A tyrosine, the first of an adjacent pair in a surface loop, is the landmark of this site on a bacterial protein-tyrosine-phosphatase. The binder is a helical minibinder of 94 residues.

Target sequence: MRVLFVCTGNICRSPTAEGVLRKLADTENLEVHVESRGTHDYHVGEPPDDRAQDHAKRRGYDLSAQRAKHFSKRDFEEFDLVLAMDRGHLRILQRLCPPQHAGKLRLFLQEADVPDPYYGGPEGFEQVLDLVEAACRGLLEEMRASTR

Starting binder sequence: QRVLSKEEMKELWKKLKERAKKIDLSDEKKKKRLRKKYGLSRYMLRDLKADLQDPNMDFDKFYKQRKKEGESDAQITQIIYFYANLIKKIEADQ

Folding the sequences together gives this model.
Amino acid sequence: MRVLFVCTGNICRSPTAEGVLRKLADTENLEVHVESRGTHDYHVGEPPDDRAQDHAKRRGYDLSAQRAKHFSKRDFEEFDLVLAMDRGHLRILQRLCPPQHAGKLRLFLQEADVPDPYYGGPEGFEQVLDLVEAACRGLLEEMRASTR
Amino acid sequence: QRVLSKEEMKELWKKLKERAKKIDLSDEKKKKRLRKKYGLSRYMLRDLKADLQDPNMDFDKFYKQRKKEGESDAQITQIIYFYANLIKKIEADQ
């Protein structure tokens, strides 16, 4: 299963989701290839936000090797599931998505947004992690059910 | 905090841009100290410089770029309030 998380800059929300899903999948011996992208390129090559890394690290998730990457249309071909962190990201990706790949693209939390923690305090980064962990566990259960 | 109208955002943006002109972020030692003191990411002072200290970045361009990124007016309001608070902190430190 090849999973892609997408947010704006690929430094806070989507790197957190990538790190969490990778760790949880490894712990459960589930073969998942996971990456993340930004809808914009202004952070390409940069590591995740230091605060995102610190909060994730406290929960056992190491984001430090990640570098921001820009989303391209080829990502719809290379991944099985493309997960937008919020409805703004979803709208942008829908405009880029070829019709044959429409079934790959959905909102990560299904009917809610992962809030942007960038302009807030520490509680925002903890909220992102809470939401991401719960949603990633649900995603892994979906994947297990589909392989039985 | 309430969501600002586009006109309210523009008026606040103009005020913040004028205040930002008086902030000197050319000194790397000062920037490092500010980041440590206020718990700022390595990008926040760079973002302030690009948005509020670049003479080619006006409110209409800033707003248009944010809408293209999929940001709601509520999210853009939060960015503007963040800049207001950050400028206030830096001014108090000068």

That tyrosine, target Y118, meets Y43, M44 and D47 on binder helix 3, while its neighbour Y119 meets binder R66, I79 and F82. Binder R42 and R46 form salt bridges with target D50 and E46, respectively.

All structures and effects on binding here are computed rather than measured. Each design is made from, and compared with, the parent, meaning the best design so far.

What does R66Y do in binder helix 4?

Result: It is predicted to impair binding. The arginine hydrogen-bonds to target Y119, whereas the tyrosine design cannot be placed reliably on the target. A rigid ring may suit this spot less than a flexible, charged chain. R66 stays.

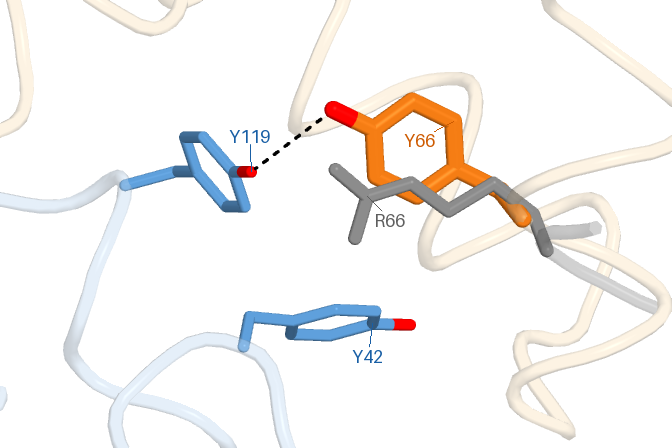
R66Y near target Y42 and Y119, with the old side chain gray, the new one orange and target residues blue. The close-ups each come from a single predicted structure, whose polar contacts are dashed; only those that persist from model to model count as bonds in the text.

How does R46L fare in binder helix 3?

Result: The replacement is predicted to impair binding and is dropped. Leucine cannot reproduce the arginine's salt bridge to target E46, which may explain why no dependable complex emerges.

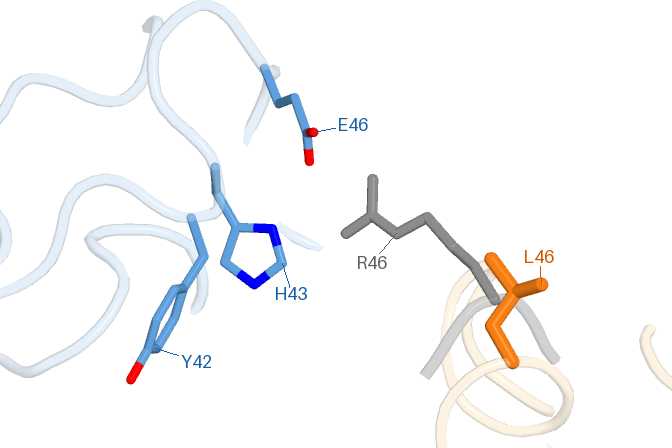
R46L beside target Y42, H43 and E46.

What if M44G removes a side chain from the same helix?

Result: Glycine is predicted to impair binding, so M44 remains. Methionine rests against target R51 and Y118, and without it the binder's placement is uncertain. Lost packing and a looser helix are both plausible causes.

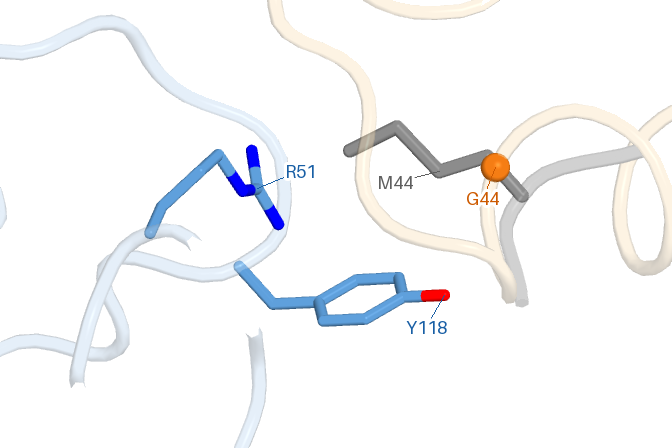
M44G with target R51 and Y118.

What comes of combining M44F, D47I and E69Y in the binder?

Result: Together they are predicted to impair binding, and none is kept. In the parent, M44 and D47 engage target Y118, while E69 lies against target T8 and H40 and hydrogen-bonds to Y42. The new arrangement is unreliable, and no single replacement can be blamed.

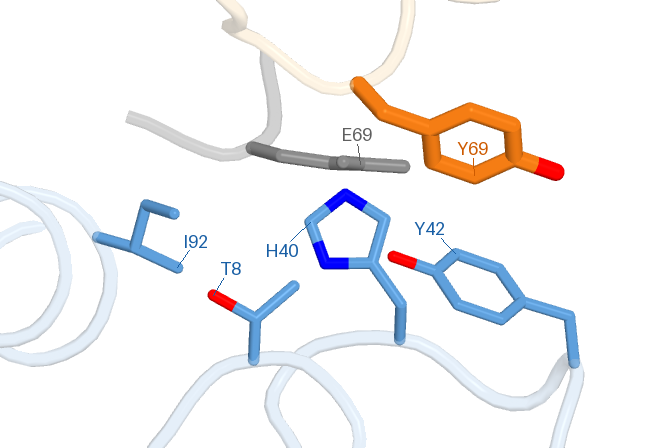
E69Y among target T8, H40, Y42 and I92.

How does the binder respond to M44I?

Result: Isoleucine is predicted to improve binding, and this design becomes the parent. Like methionine, it contacts target R51 and Y118, and binder Q78 gains a hydrogen bond to the backbone of target Y119. The branched, less flexible side chain may seat helix 3 more firmly.

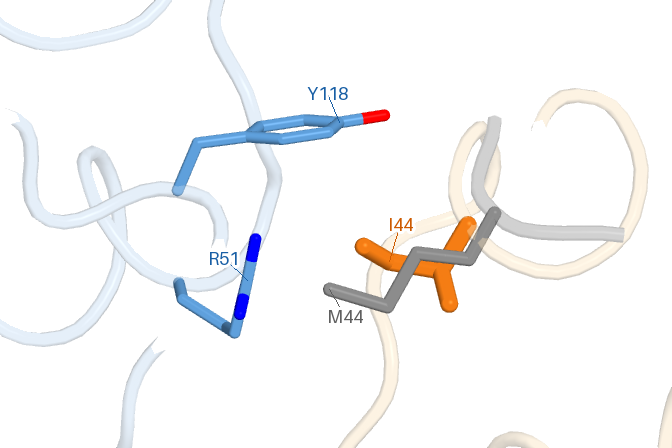
M44I with target R51 and Y118.

What follows from T77S in binder helix 5?

Result: It is predicted to improve binding greatly and is carried forward. Neither threonine nor serine keeps a contact with the target. Binder S41 now settles against target D50, but the contacts do not explain so large an effect.

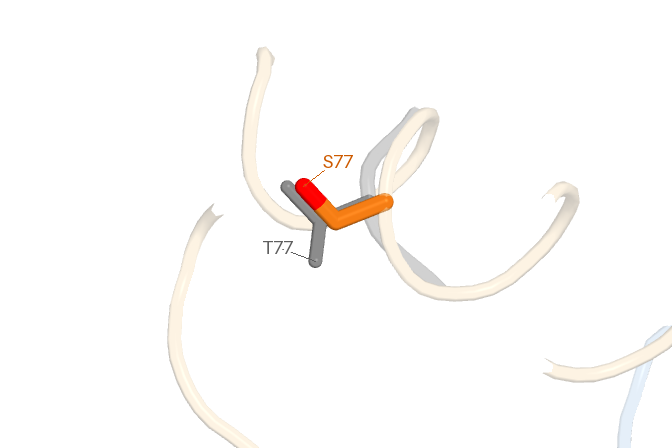
T77S, with no target residue close enough to draw.

What happens when R46Y puts a ring on binder helix 3?

Result: Tyrosine is predicted to impair binding severely, so R46 stays. Arginine hydrogen-bonds to target H43 and pairs with E46, while tyrosine finds no lasting partner. Binder residues 41 to 43 also lose contacts with target D50 and P47, though new ones form elsewhere with target Y119 and D86. As with leucine, the missing positive charge probably matters.

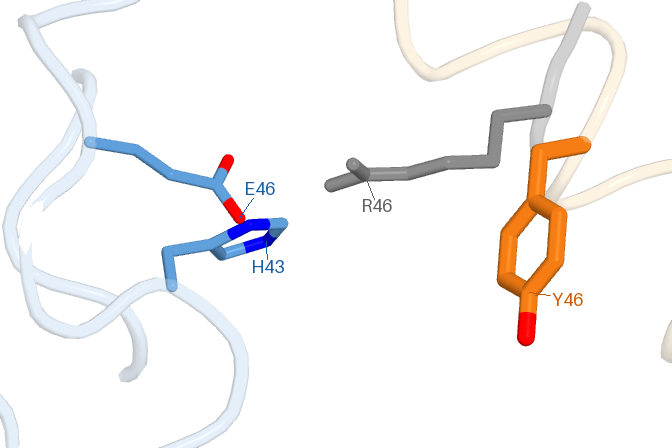
R46Y beside target H43 and E46.

What is the effect of Y38H in binder helix 2?

Result: Histidine is predicted to improve binding and joins the parent. Neither ring holds a contact with the target, but binder R35 gains a salt bridge to target D50, so the benefit may be indirect.

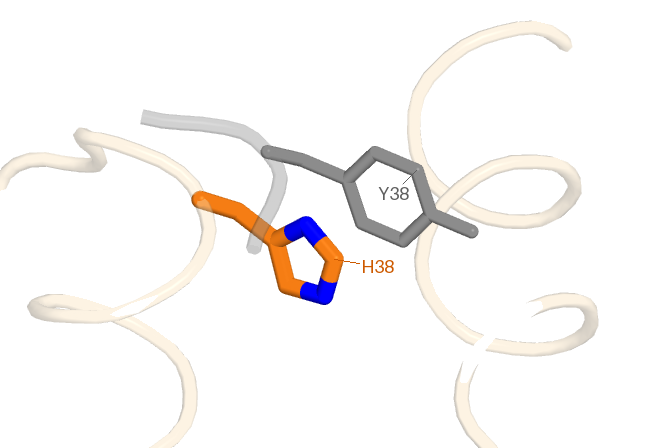
Y38H, with no target residue in drawing range.

How does K88A fare in binder helix 5?

Result: Predicted binding is essentially unchanged, and the parent stands. Neither lysine nor alanine engages the target consistently.

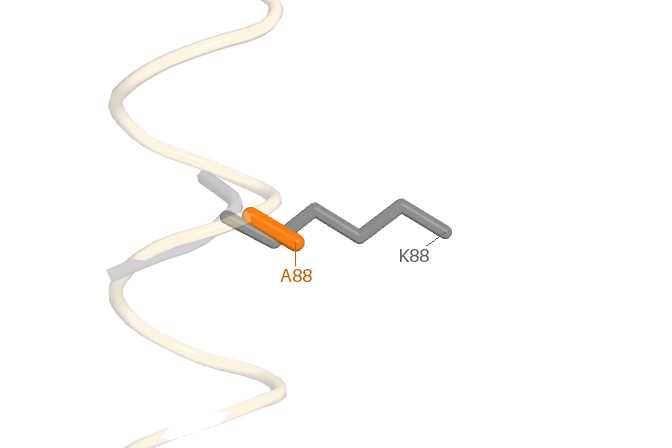
K88A, with no target residue near enough to show.

What if K68E reverses a charge on binder helix 4?

Result: The reversal is predicted to leave binding much as it is, and the parent is retained. Lysine has no regular target partner, and glutamate only grazes target H40 and I92. Binder E69 gains contact with target T8, but binder E71 nears the like-charged target D116. Binder R35 and F82 also let go of target D50 and G120, respectively.

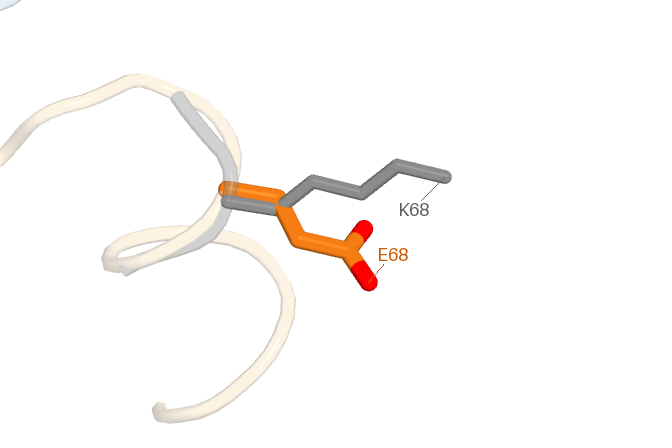
K68E, with the old binder laid onto the new pose and no target residue close enough to draw.

What do binder replacements R66K, K68E and D73E do together?

Result: The trio is predicted to improve binding, and all three are carried forward. K66 only brushes target Y119, where arginine makes a hydrogen bond. E68 again skims target H40 and I92, and position 73 has no stable contact before or after. Binder E69, E71 and R35 change as with K68E alone. These contacts do not explain the gain, and no one replacement can take the credit.

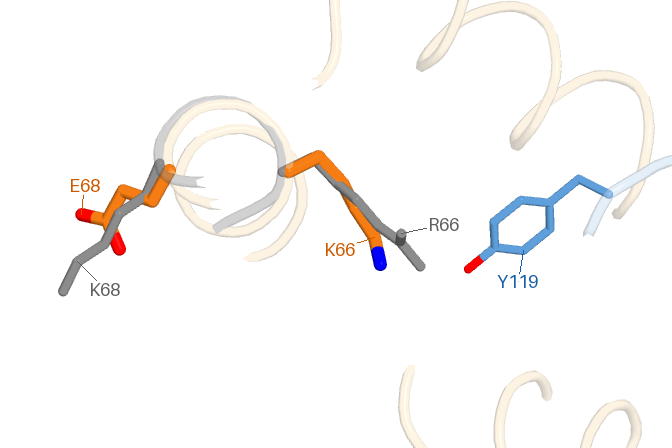
R66K and K68E with target Y119, the old binder laid onto the new pose.

How does the binder take to R42F, D47I and F82L?

Result: This set is predicted to impair binding greatly and is discarded. It removes the groups that form a salt bridge with target D50 and a hydrogen bond with Y118, plus the ring lying on Y119 and G120. No trustworthy complex emerges, and the three effects cannot be separated.

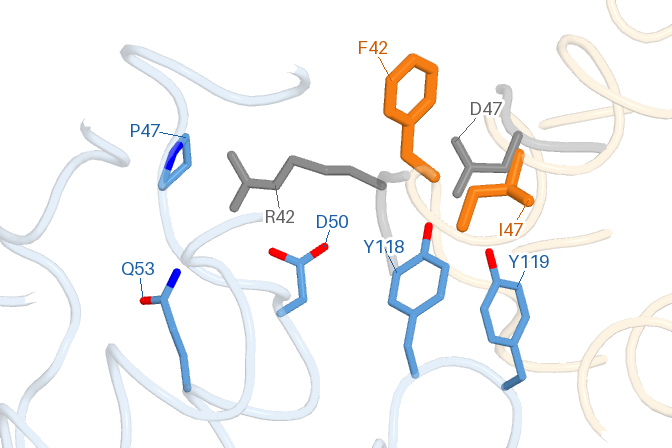
D47I and R42F laid onto the parent's pose, near target P47, D50, Y118 and Y119.

What does R42E do in the binder loop before helix 3?

Result: Little change in binding is predicted, and R42 stays. Arginine holds target D50 through a salt bridge and a backbone hydrogen bond, whereas glutamate makes no persistent contact. Binder S41 leaves target D50, and binder I44 trades contact with target R51 for a backbone hydrogen bond to Y118. This salt bridge appears dispensable.

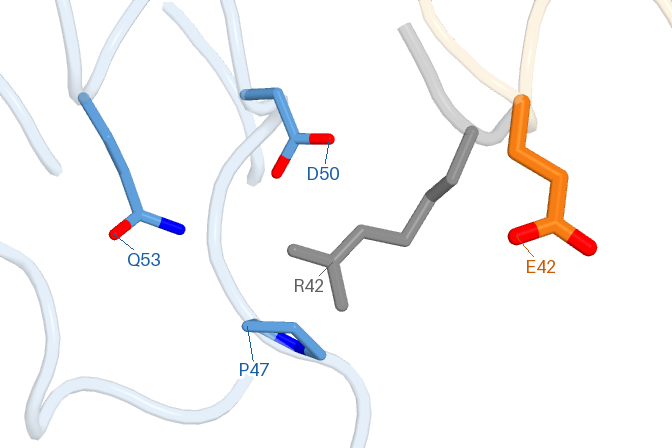
R42E near target P47, D50 and Q53.

What happens with Y43R, E69D and F82M in the binder?

Result: They are predicted to impair binding sharply and are not kept. The parent's Y43 nestles among target I11, H43, E46, D49 and Y118 and hydrogen-bonds to the P47 backbone. Binder E69 bonds to target Y42, and F82 covers target Y119. The new design has no reliable placement; losing the tyrosine's fit may contribute, but it is not tested alone.

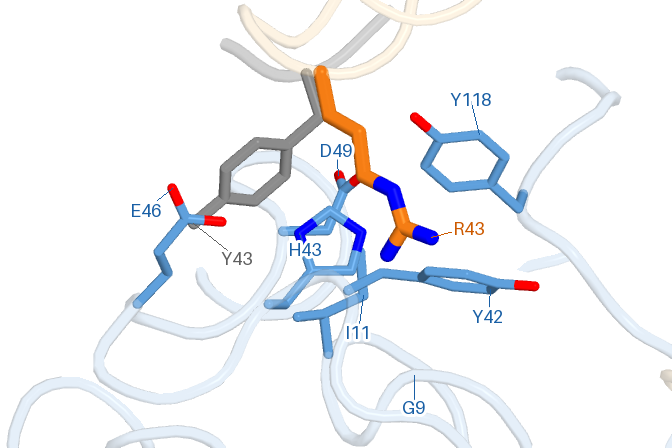
Y43R laid onto the parent's pose, among target I11, H43, E46, D49 and Y118.

What if R42Y, R46S and D47M neutralize three binder charges?

Result: The combination is predicted to impair binding heavily, leaving the parent in place. The salt bridges to target D50 and E46 and the aspartate's bond to Y118 can no longer form, and the binding geometry is uncertain. This fits the other position 46 designs without singling out R46S.

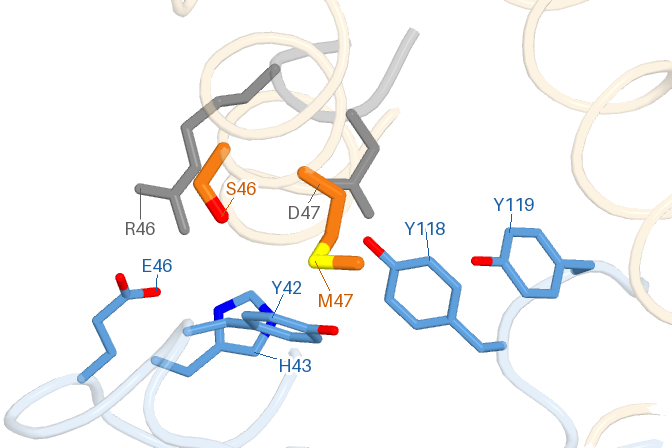
D47M and R46S near target H43, E46, Y118 and Y119.

How do S41N, Y43H and D47Y fare around the start of binder helix 3?

Result: They are predicted to impair binding by a wide margin and are dropped. In the parent, S41 hydrogen-bonds to target D49, while Y43 and D47 both engage target Y118. The new complex is too uncertain to read, though a smaller ring at 43 or crowding at 47 could contribute.

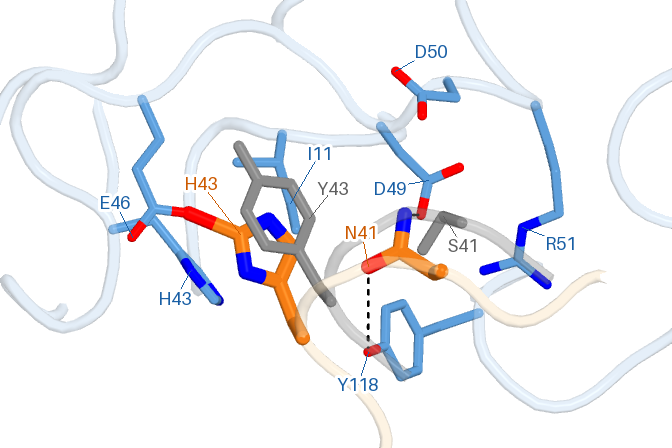
Y43H and S41N with target I11, H43, E46, D49, D50 and Y118.

What comes of R42Q, F82P and Y83L in the binder?

Result: Binding is predicted to stay about level, so the parent stands. Q42 exchanges the salt bridge for hydrogen bonds to the backbone of target P48 and D50. P82 contacts target Y119 but not G120, and L83 leans on Y119, which the old tyrosine hardly reaches. Proline usually strains a helix, so the other replacements may be compensating.

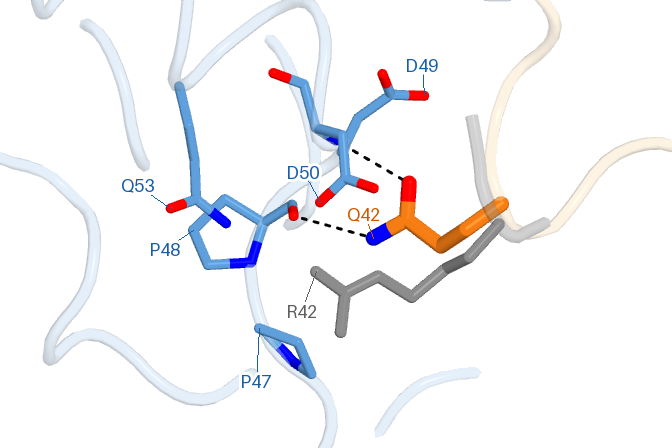
R42Q beside target P47, P48, D49 and D50.

What does F82M do by itself in binder helix 5?

Result: Methionine is predicted to impair binding greatly, and F82 stays. Phenylalanine lies against target Y119 and G120, while the methionine design cannot be positioned with confidence. Since proline is tolerated alongside Q42 and L83, well-defined packing may matter more here than aromaticity itself.

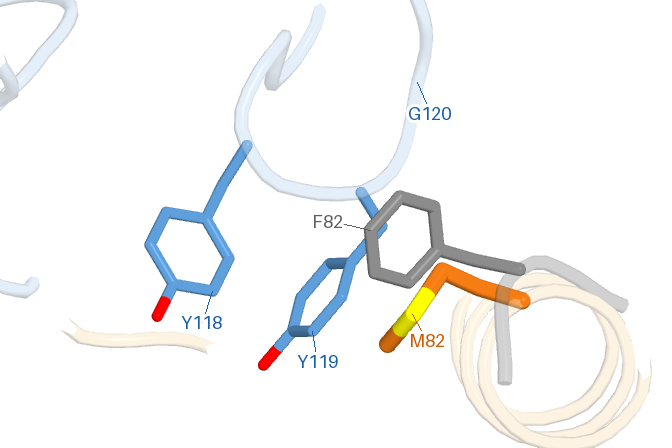
F82M near target Y118, Y119 and G120.

The best design overall carries Y38H, M44I, R66K, K68E, D73E and T77S, which together are predicted to improve binding greatly over the start.

Final binder sequence: QRVLSKEEMKELWKKLKERAKKIDLSDEKKKKRLRKKHGLSRYILRDLKADLQDPNMDFDKFYKQKKEEGESEAQISQIIYFYANLIKKIEADQ

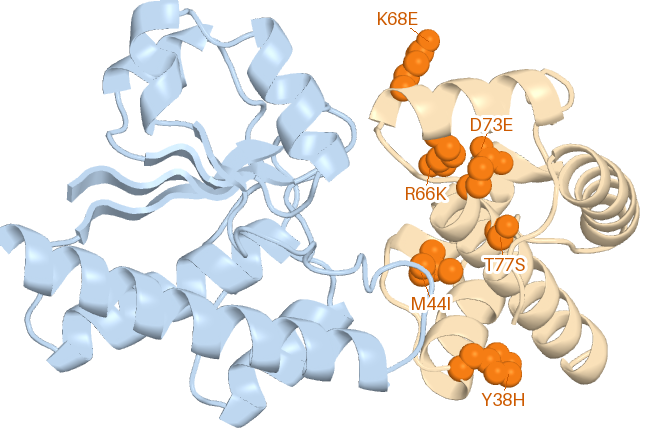
The whole final complex, target pale blue and binder pale orange, with side chains that differ from the start as orange spheres.

What does this target want from a binder?

The predictions favor a grip on both target tyrosines. At target Y118, that means binder Y43, a branched hydrophobic isoleucine at 44 and a hydrogen-bonding aspartate at 47, although 43 and 47 are only varied in combinations. At target Y119, it means nonpolar packing from binder I79 and F82 and a hydrogen bond from Q78. Around this core, binder R46 pairs with target E46, binder S41 bonds to target D49, and binder Q65 and E69 bond to target Y42.

Away from direct contact, the predictions favor binder S77 and H38, while positions 42 and 88 tolerate some change. They argue against leucine or tyrosine at 46, glycine at 44, tyrosine at 66, methionine at 82, and combinations that give up Y43 or D47.